# Side-chain replacements in a minibinder for dCTP deaminase

The target is a bacterial dCTP deaminase, an enzyme of nucleotide metabolism. The site is a surface made mostly of loops and strands, and the design facing it is a 77-residue helical minibinder.

Target sequence: MIQPDVWIERWGESGGVTPFAREQVNAASYDVRLGDHWICPTRDPEEQRAPRFKLFPREVVLATTLEYVRIPRQVACDLKLKSTFGRLWINHSLAGWCDPGFEGNITLELQNLGPEPFVLEAGRRIAQLIFMRMEAEPRIAYGEPGSSSHYQGQRGTTRARTL

Starting binder sequence: GKAEKLVKFFKRLLKAKAKQYGGEKYKELYDKALKKIEEVGEKNKKEGFSLAELYEKMANPIRQYAREYLAYFFKNH

The predicted pose of the binder on its target:
């Protein structure tokens, strides 16, 4: 079940995303902005911090979201590039999936598939987060010691963490 | 050199993606990807890949880890 704006607002107001901006809330998603850290490993594997990064055709740059997110144990989160960037030939080539309980900035791999250089700007809305409610909290959540064994066949009804 | 920095970078990237995909919940998939990255790094010492070749050879294990993790997650949830 995809979570609506009311849930997203409550999530943001309770510290689920830092910084939180109410204007970034949509009916069924939350816009996230591009951070200011860049690594273009095919050109120079050194990490850069800058307000802009010029991405040449066929290049890949690794970046992060500006926002730090805290995904509750009740939802999973997927990141989708905003359609505007698809029309500009910018692609996100790694999965943007975040498991329930994830905390951090989300890593982005952006590739310029177009014929012209494109200037990526820190602070620009680059992607949106979609939240999918879990039927119950997972038994093994982010940051907990876990088995490599399969979770199949069990429906978690407990909210207790295993210590 | 630049190749050594790239290997370190891909190990960090793998950890960041493992953090997103549930920590080390599926440790076998994580270990598989890490082993492939390290093997590419060792092979590079002998063969001298270009940075572009090295990037692709190290990025592919991470992409495969992501695909395998998501397939497993949706099958079991």
């Amino acid at each position: 079940m995809i979570q609506p704006d009311v849930w997203i607002e409550r999530w943001g107001e309770s510290g689920g995303v830092t910084p939180f901006a109410r204007e970034q809330v949509n009916a069924a998603s939350y816009d996230v902005r591009l951070g200011d850290h860049w690594i273009c490993p095919t050109r120079d594997p050194e990490e850069q911090r800058a307000p802009r990064f010029k991405l040449f055709p066929r290049e890949v740059v690794l970046a992060t979201t500006l926002e730090y997110v805290r995904i509750p144990r009740q939802v999973a989160c997927d990141l989708k590039l905003k359609s505007t960037f698809g029309r500009l030939w910018i692609n996100h080539s790694l999965a943007g999936w975040c498991d329930p309980g994830f905390e951090g900035n989300i890593t982005l791999e952006l590739q310029n598939l177009g014929p012209e250089p494109f200037v990526l700007e820190a602070g620009r809305r680059i992607a949106q987060l979609i939240f999918m409610r879990m039927e119950a909290e997972p038994r093994i959540a982010y940051g907990e010691p876990g088995s490599s064994s399969h979770y199949q066949g069990q429906r978690g009804t407990t909210r207790a963490r295993t210590l | 050199g630049k190749a050594e920095k790239l290997v370190k970078f891909f190990k960090r990237l793998l950890k960041a993606k493992a953090k997103q995909y549930g920590g080390e919940k599926y440790k076998e998939l994580y270990d598989k990807a890490l082993k492939k990255i390290e093997e590419v790094g060792e092979k590079n010492k002998k063969e001298g890949f270009s940075l572009a070749e090295l990037y692709e050879k190290m990025a592919n294990p991470i992409r495969q880890y992501a695909r395998e993790y998501l397939a497993y997650f949706f099958k079991n949830h």

All structures and binding effects described here are computed, not measured.

In the starting model, binder helices 1 and 3 span the site. One end includes target Pro41, Pro45 and Leu62, the middle holds Leu94 and Glu109, and the other end presents Trp97, Asp99 and Phe102. Each variant makes one replacement in the current lead, the best binder so far, and is compared with it.

## K25W

Problem: What happens when loop residue Lys25 of the starting binder becomes tryptophan?

Solution: Predicted binding is about the same, so the starting design remains the current lead. Lysine forms a salt bridge with target Asp99 and rests against Ile140, whereas tryptophan lies against Tyr142 and Gly143. The new packing may offset the losses, which include some helix 1 contacts.

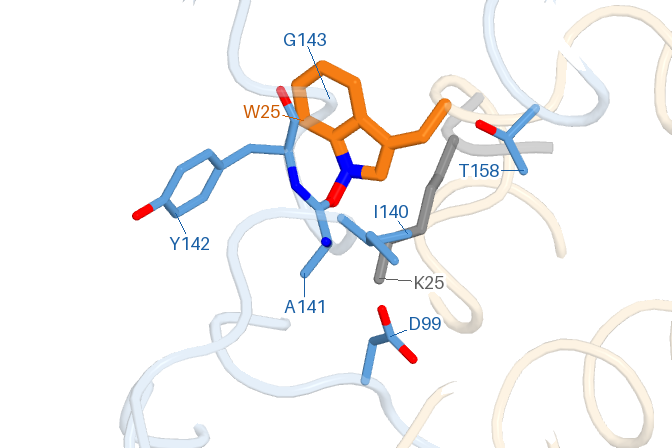
K25W, with the old side chain in gray, the new one in orange and target residues, including Asp99, Ile140 and Tyr142, in blue. In every panel, a dashed line is a polar contact in that particular model; the text counts only contacts that most of the models share.

## F9L

Problem: How does leucine compare with binder Phe9 in helix 1?

Solution: F9L is predicted to strengthen binding and joins the current lead. Both side chains touch target Ile39 and Leu62, but the binder shifts, bringing its Arg63 against target Ser93 and giving up some packing along helix 1. Leucine may allow a better overall fit while keeping this patch hydrophobic.

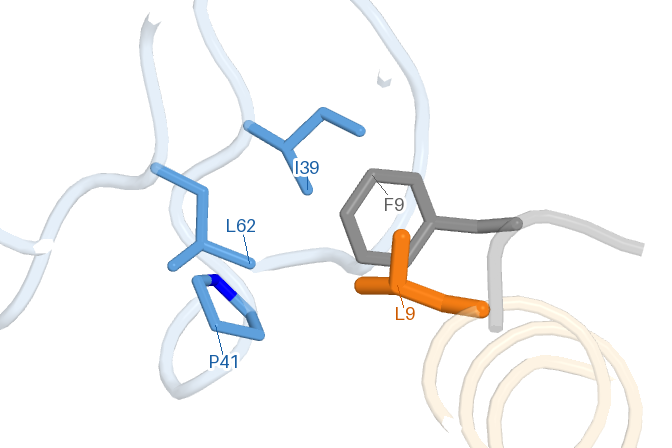
F9L beside target Ile39, Pro41 and Leu62.

## K2S

Problem: Does it matter if binder Lys2, at the start of helix 1, becomes serine?

Solution: The calculation shows no clear preference, and Lys2 stays. The shorter serine only grazes target Pro45, on which lysine rests. Contacts gained elsewhere, with target Leu62 and the Glu103 backbone, may compensate.

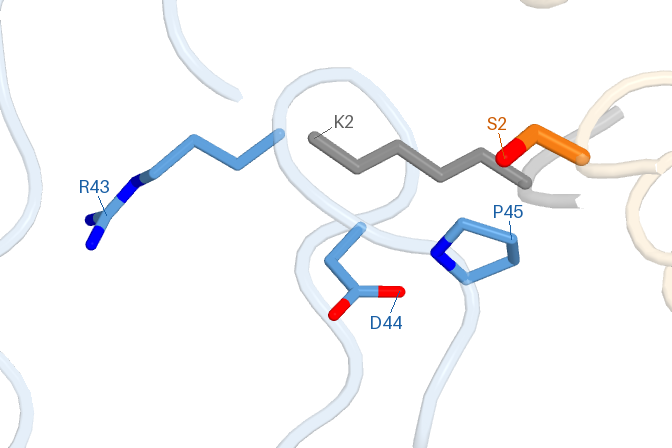
K2S near target Arg43, Asp44 and Pro45.

## F74S

Problem: What follows from replacing binder Phe74, late in helix 3, with serine?

Solution: Predicted binding hardly changes, and the replacement is not kept. Serine loses the ring's contact with target Trp97. Binder Leu70 and Phe73 also cover that tryptophan, which may make Phe74 dispensable.

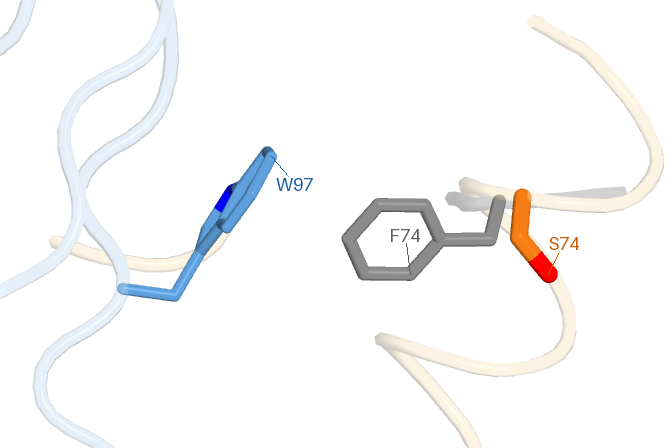
F74S beside target Trp97.

## Y21A

Problem: How does the binder fare with alanine in place of Tyr21, in the loop after helix 1?

Solution: The calculation favors Y21A, which is carried forward with F9L. Tyrosine leans on target Trp97, while alanine scarcely reaches Trp97 or Asp99. However, the backbone of binder Gly22 gains a hydrogen bond to target Asp99, and binder Lys25 meets target Ile140. Removing the ring plausibly lets the loop settle against the target.

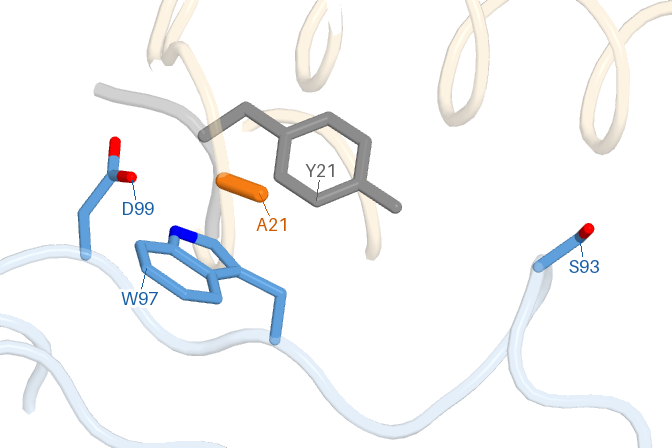
Y21A with target Ser93, Trp97 and Asp99.

## I62N

Problem: What is the effect of asparagine at binder Ile62, in helix 3?

Solution: I62N is predicted to weaken binding greatly and is dropped. Isoleucine sits against target Leu94, a hydrophobic pairing that a polar amide would probably suit poorly. The variant cannot be placed reliably on the target, so its own contacts are unknown.

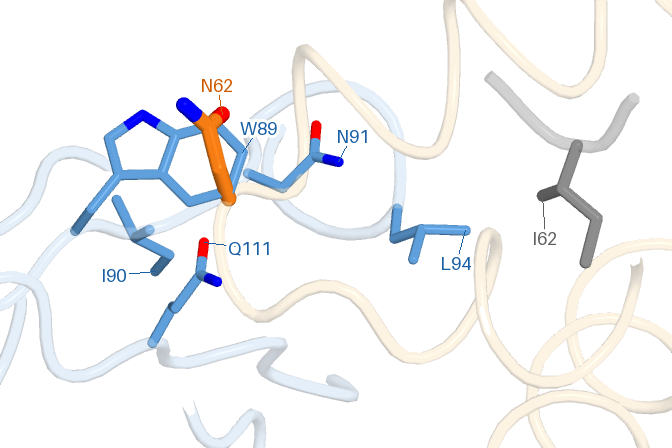
I62N, with the variant laid onto the earlier design's pose, near target Trp89, Leu94 and Gln111.

## Y55N

Problem: How does asparagine compare with binder Tyr55, also in helix 3?

Solution: Y55N is strongly disfavored by the calculation, so Tyr55 stays. Tyrosine lies against target Pro41, Thr42 and Val60 and hydrogen-bonds to Glu109. Asparagine keeps only the Pro41 and Thr42 contacts, and the binder shifts. It appears too short to span this patch.

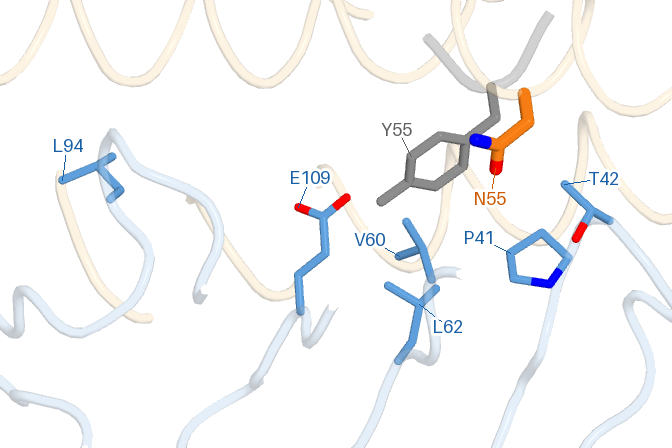
Y55N among target Pro41, Thr42, Val60 and Glu109.

## L70I

Problem: What happens when binder Leu70, in helix 3, becomes its isomer isoleucine?

Solution: Computed binding is essentially unchanged, and the current lead keeps leucine. Either residue rests on target Trp97, suggesting that the broad indole ring accepts both branching patterns.

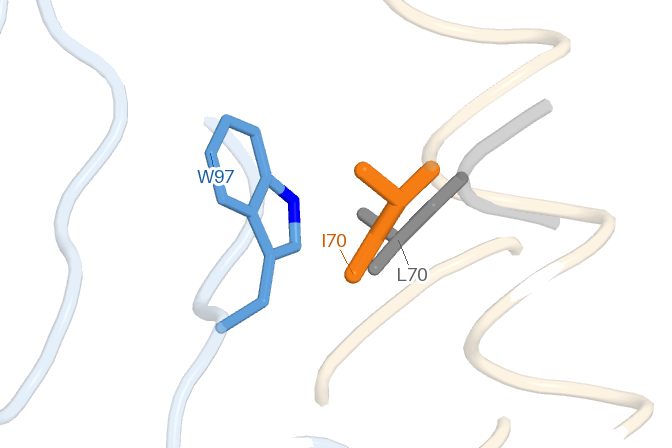
L70I beside target Trp97.

## F10M

Problem: What does methionine do in place of binder Phe10, in helix 1?

Solution: F10M is predicted to strengthen binding greatly, and it joins F9L and Y21A in the current lead. Neither residue touches the target consistently. Elsewhere, binder Lys2 gains a salt bridge with target Asp44, and binder Leu6 and Leu9 reach target Pro45. The effect seems indirect: flexible methionine may change how helix 1 sits within the binder and so how it meets the target.

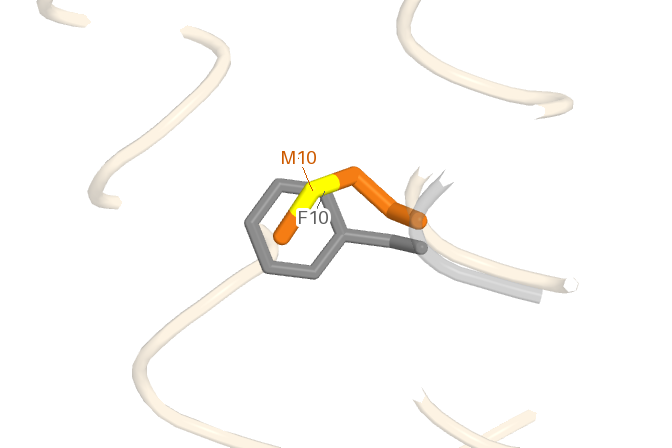
F10M, with no target residue close enough to be drawn.

## Q20W

Problem: How does the design respond when binder Gln20, at the end of helix 1, becomes tryptophan?

Solution: The calculation disfavors Q20W, and Gln20 is retained. Glutamine hydrogen-bonds to the backbone of target Trp97, fits against Trp97, Cys98 and Phe102, and pairs its own backbone with that of Asp99. Tryptophan instead lies against target Asp99, Pro100 and Ile140 through Tyr142. The binder moves, and its Lys17 and Gly22 lose hydrogen bonds too. The new packing apparently cannot repay the loss of this polar network.

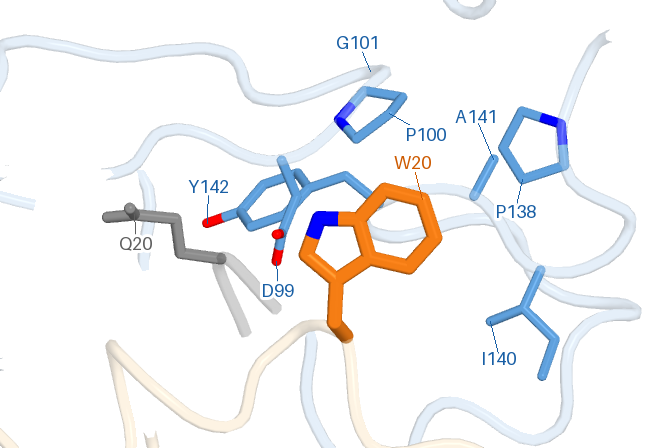
Q20W, with the old binder laid onto the new pose, near target Asp99, Pro100, Ile140 and Tyr142.

## Y69K

Problem: What is the effect of lysine at binder Tyr69, in helix 3?

Solution: Y69K is predicted to weaken binding and is set aside. Tyrosine both rests on target Asp99 and hydrogen-bonds to it, whereas lysine hardly meets it despite the opposite charge. The binder shifts, and its Gln20 loses hydrogen bonds to target Trp97 and Asp99. The rigid ring may help hold this region in register.

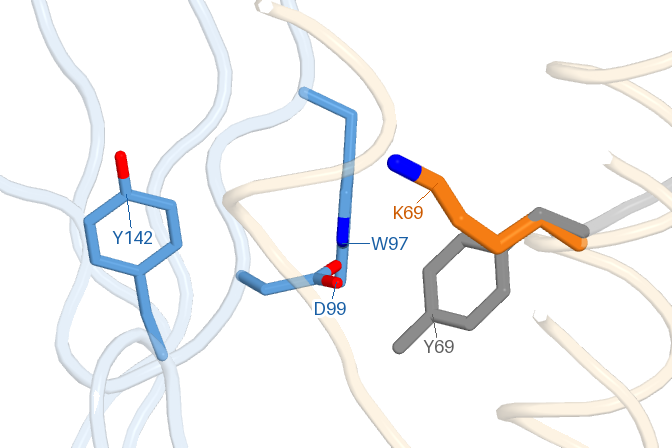
Y69K with target Trp97, Asp99 and Tyr142.

## K25D

Problem: Does reversing the charge of binder loop residue Lys25 with aspartate matter?

Solution: Predicted binding stays about level, and lysine remains. In the current lead, Lys25 only brushes target Ala141, Tyr142 and Glu144, and aspartate makes no lasting contact. There seems to be little here to lose.

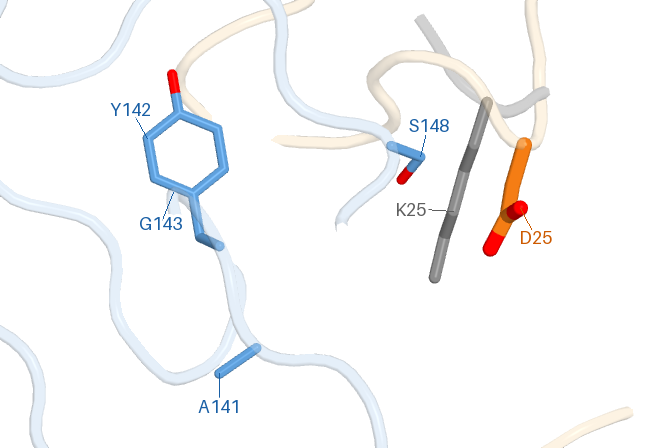
K25D near target Ala141, Tyr142 and Gly143.

## K5E

Problem: What about a charge reversal in helix 1, from binder Lys5 to glutamate?

Solution: The calculation rates the two about equally, so K5E is not adopted. Glutamate keeps the contact with target Pro45 but loses the packing and salt bridge with Glu46. That bridge may be worth little, or a hydrogen bond gained between binder Lys17 and the target Thr107 backbone may balance it.

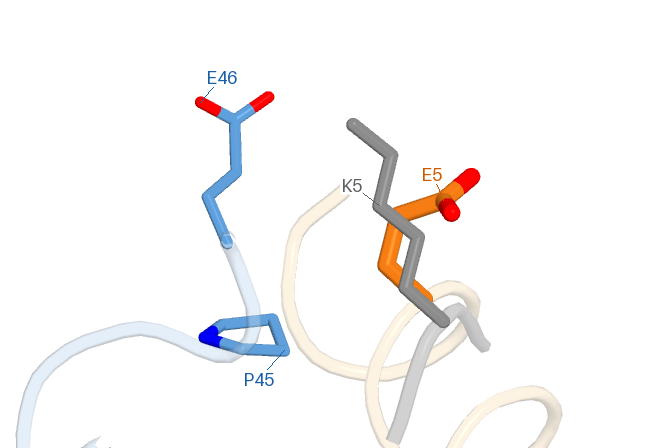
K5E beside target Pro45 and Glu46.

## G22R

Problem: What happens when Gly22, in the binder loop after helix 1, becomes arginine?

Solution: G22R is disfavored by the calculation, and glycine stays. The backbone hydrogen bond to target Asp99 survives and arginine adds contact with Gln152, so the contacts do not explain the result. Possibly the loop needs a backbone shape that glycine adopts more easily.

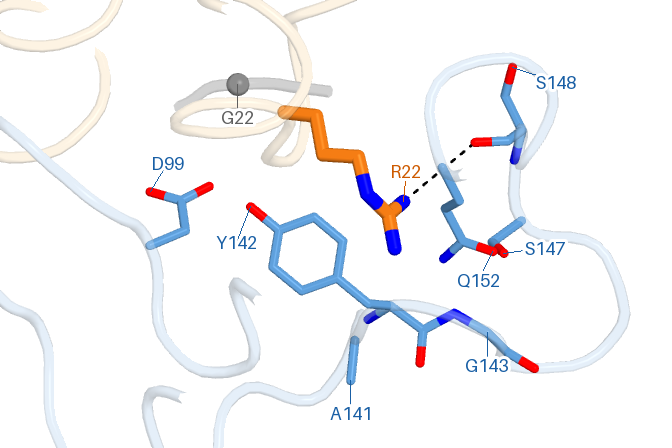
G22R with target Asp99, Tyr142 and Gln152.

## Y55H

Problem: How does histidine compare with binder Tyr55 in helix 3?

Solution: This replacement is predicted to weaken binding and is not kept. Histidine preserves the contacts with target Pro41 and Val60 and the hydrogen bond to Glu109, but loses Thr42. The penalty is milder than with asparagine, consistent with a smaller ring doing part of tyrosine's job.

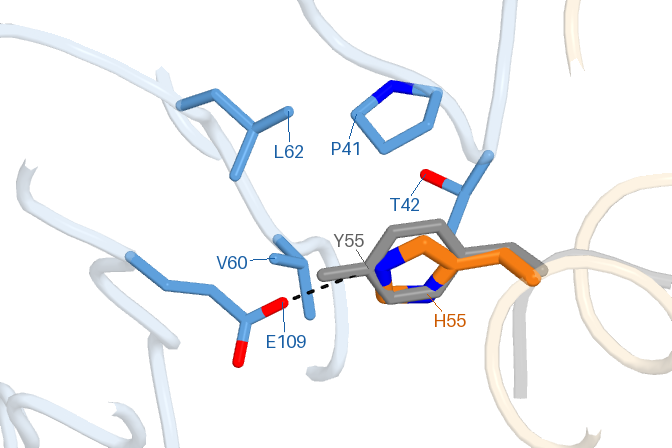
Y55H among target Pro41, Thr42, Val60 and Glu109.

## K25H

Problem: What does histidine do in place of binder loop residue Lys25?

Solution: It leaves computed binding much as it is, and the current lead stands. Histidine settles against target Ala141, which lysine only skims. As with tryptophan, packing at this edge seems to bring no net benefit.

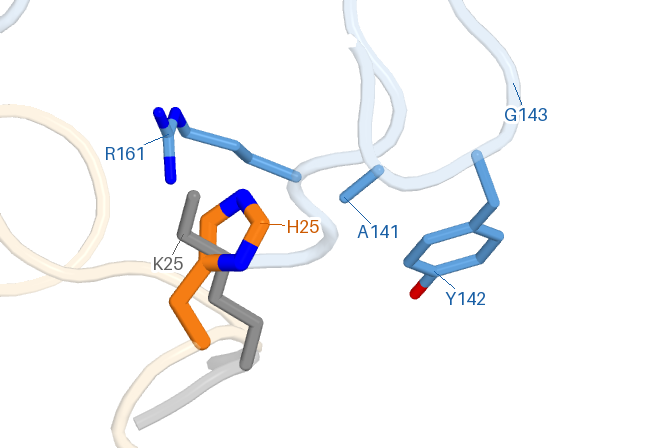
K25H near target Ala141, Tyr142 and Gly143.

## E24I

Problem: How does the binder fare when its loop residue Glu24 becomes isoleucine?

Solution: The calculation is indifferent, and Glu24 stays. Neither side chain holds a contact with the target, so the added hydrophobic surface presumably finds no partner.

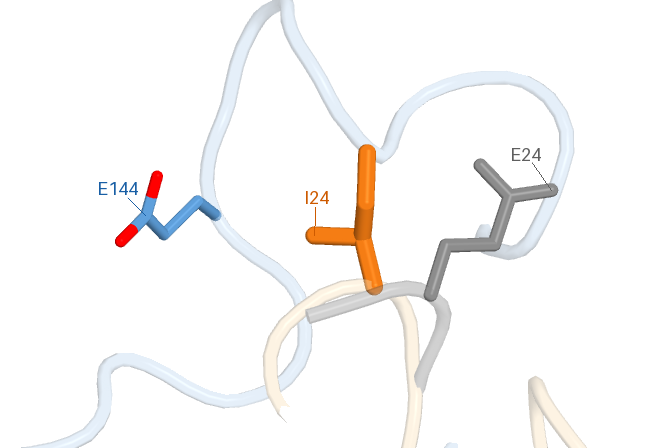
E24I near target Glu144.

## E24H

Problem: What is the effect of histidine at the same binder loop residue, Glu24?

Solution: Predicted binding is again about the same, and the replacement is not carried forward. Like glutamate, histidine has no persistent target contact, which suggests a tolerant position outside the interface.

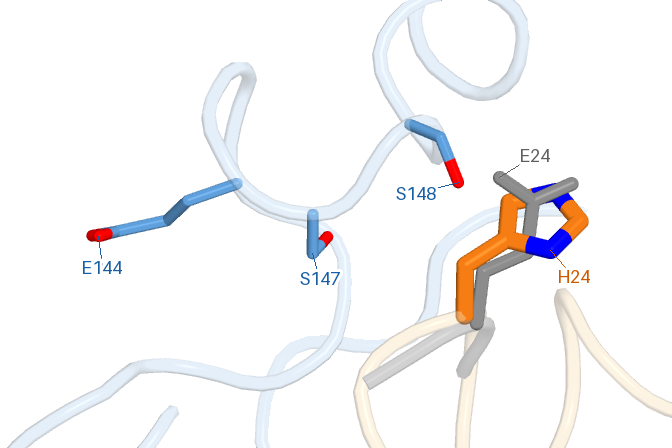
E24H near target Glu144, Ser147 and Ser148.

## The design with F9L, F10M and Y21A

The best design of the series carries F9L, F10M and Y21A, and the calculation favors it over the start by a large margin. Its interface is predicted with confidence.

Final binder sequence: GKAEKLVKLMKRLLKAKAKQAGGEKYKELYDKALKKIEEVGEKNKKEGFSLAELYEKMANPIRQYAREYLAYFFKNH

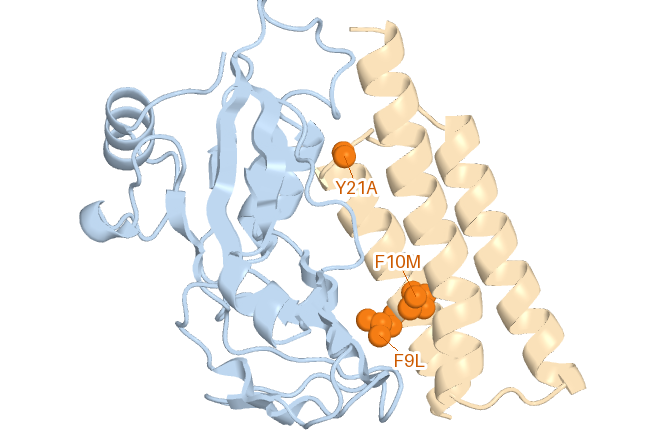
The whole final complex, with the target in pale blue, the binder in pale orange and the side chains that differ from the start as orange spheres.

## What this target wants from a binder

On helix 3, the predictions favor tyrosine at binder position 55, long enough to cover target Pro41, Thr42 and Val60 while bonding to Glu109. They also favor hydrophobic isoleucine at position 62 against target Leu94, and tyrosine at position 69 against target Asp99.

Around target Trp97 to Asp99, the models prefer well-placed hydrogen bonds to bulk, with binder Gln20, a small Ala21 and Gly22. On helix 1, they prefer leucine to phenylalanine at position 9, facing target Ile39 and Leu62, and methionine at position 10, which probably acts indirectly.

Binder positions 2, 5, 24, 25, 70 and 74 tolerate the single replacements tried, with no predicted gain. The calculations argue against shortening Tyr55, making Ile62 polar, exchanging Tyr69 for lysine, or putting bulky side chains at positions 20 and 22.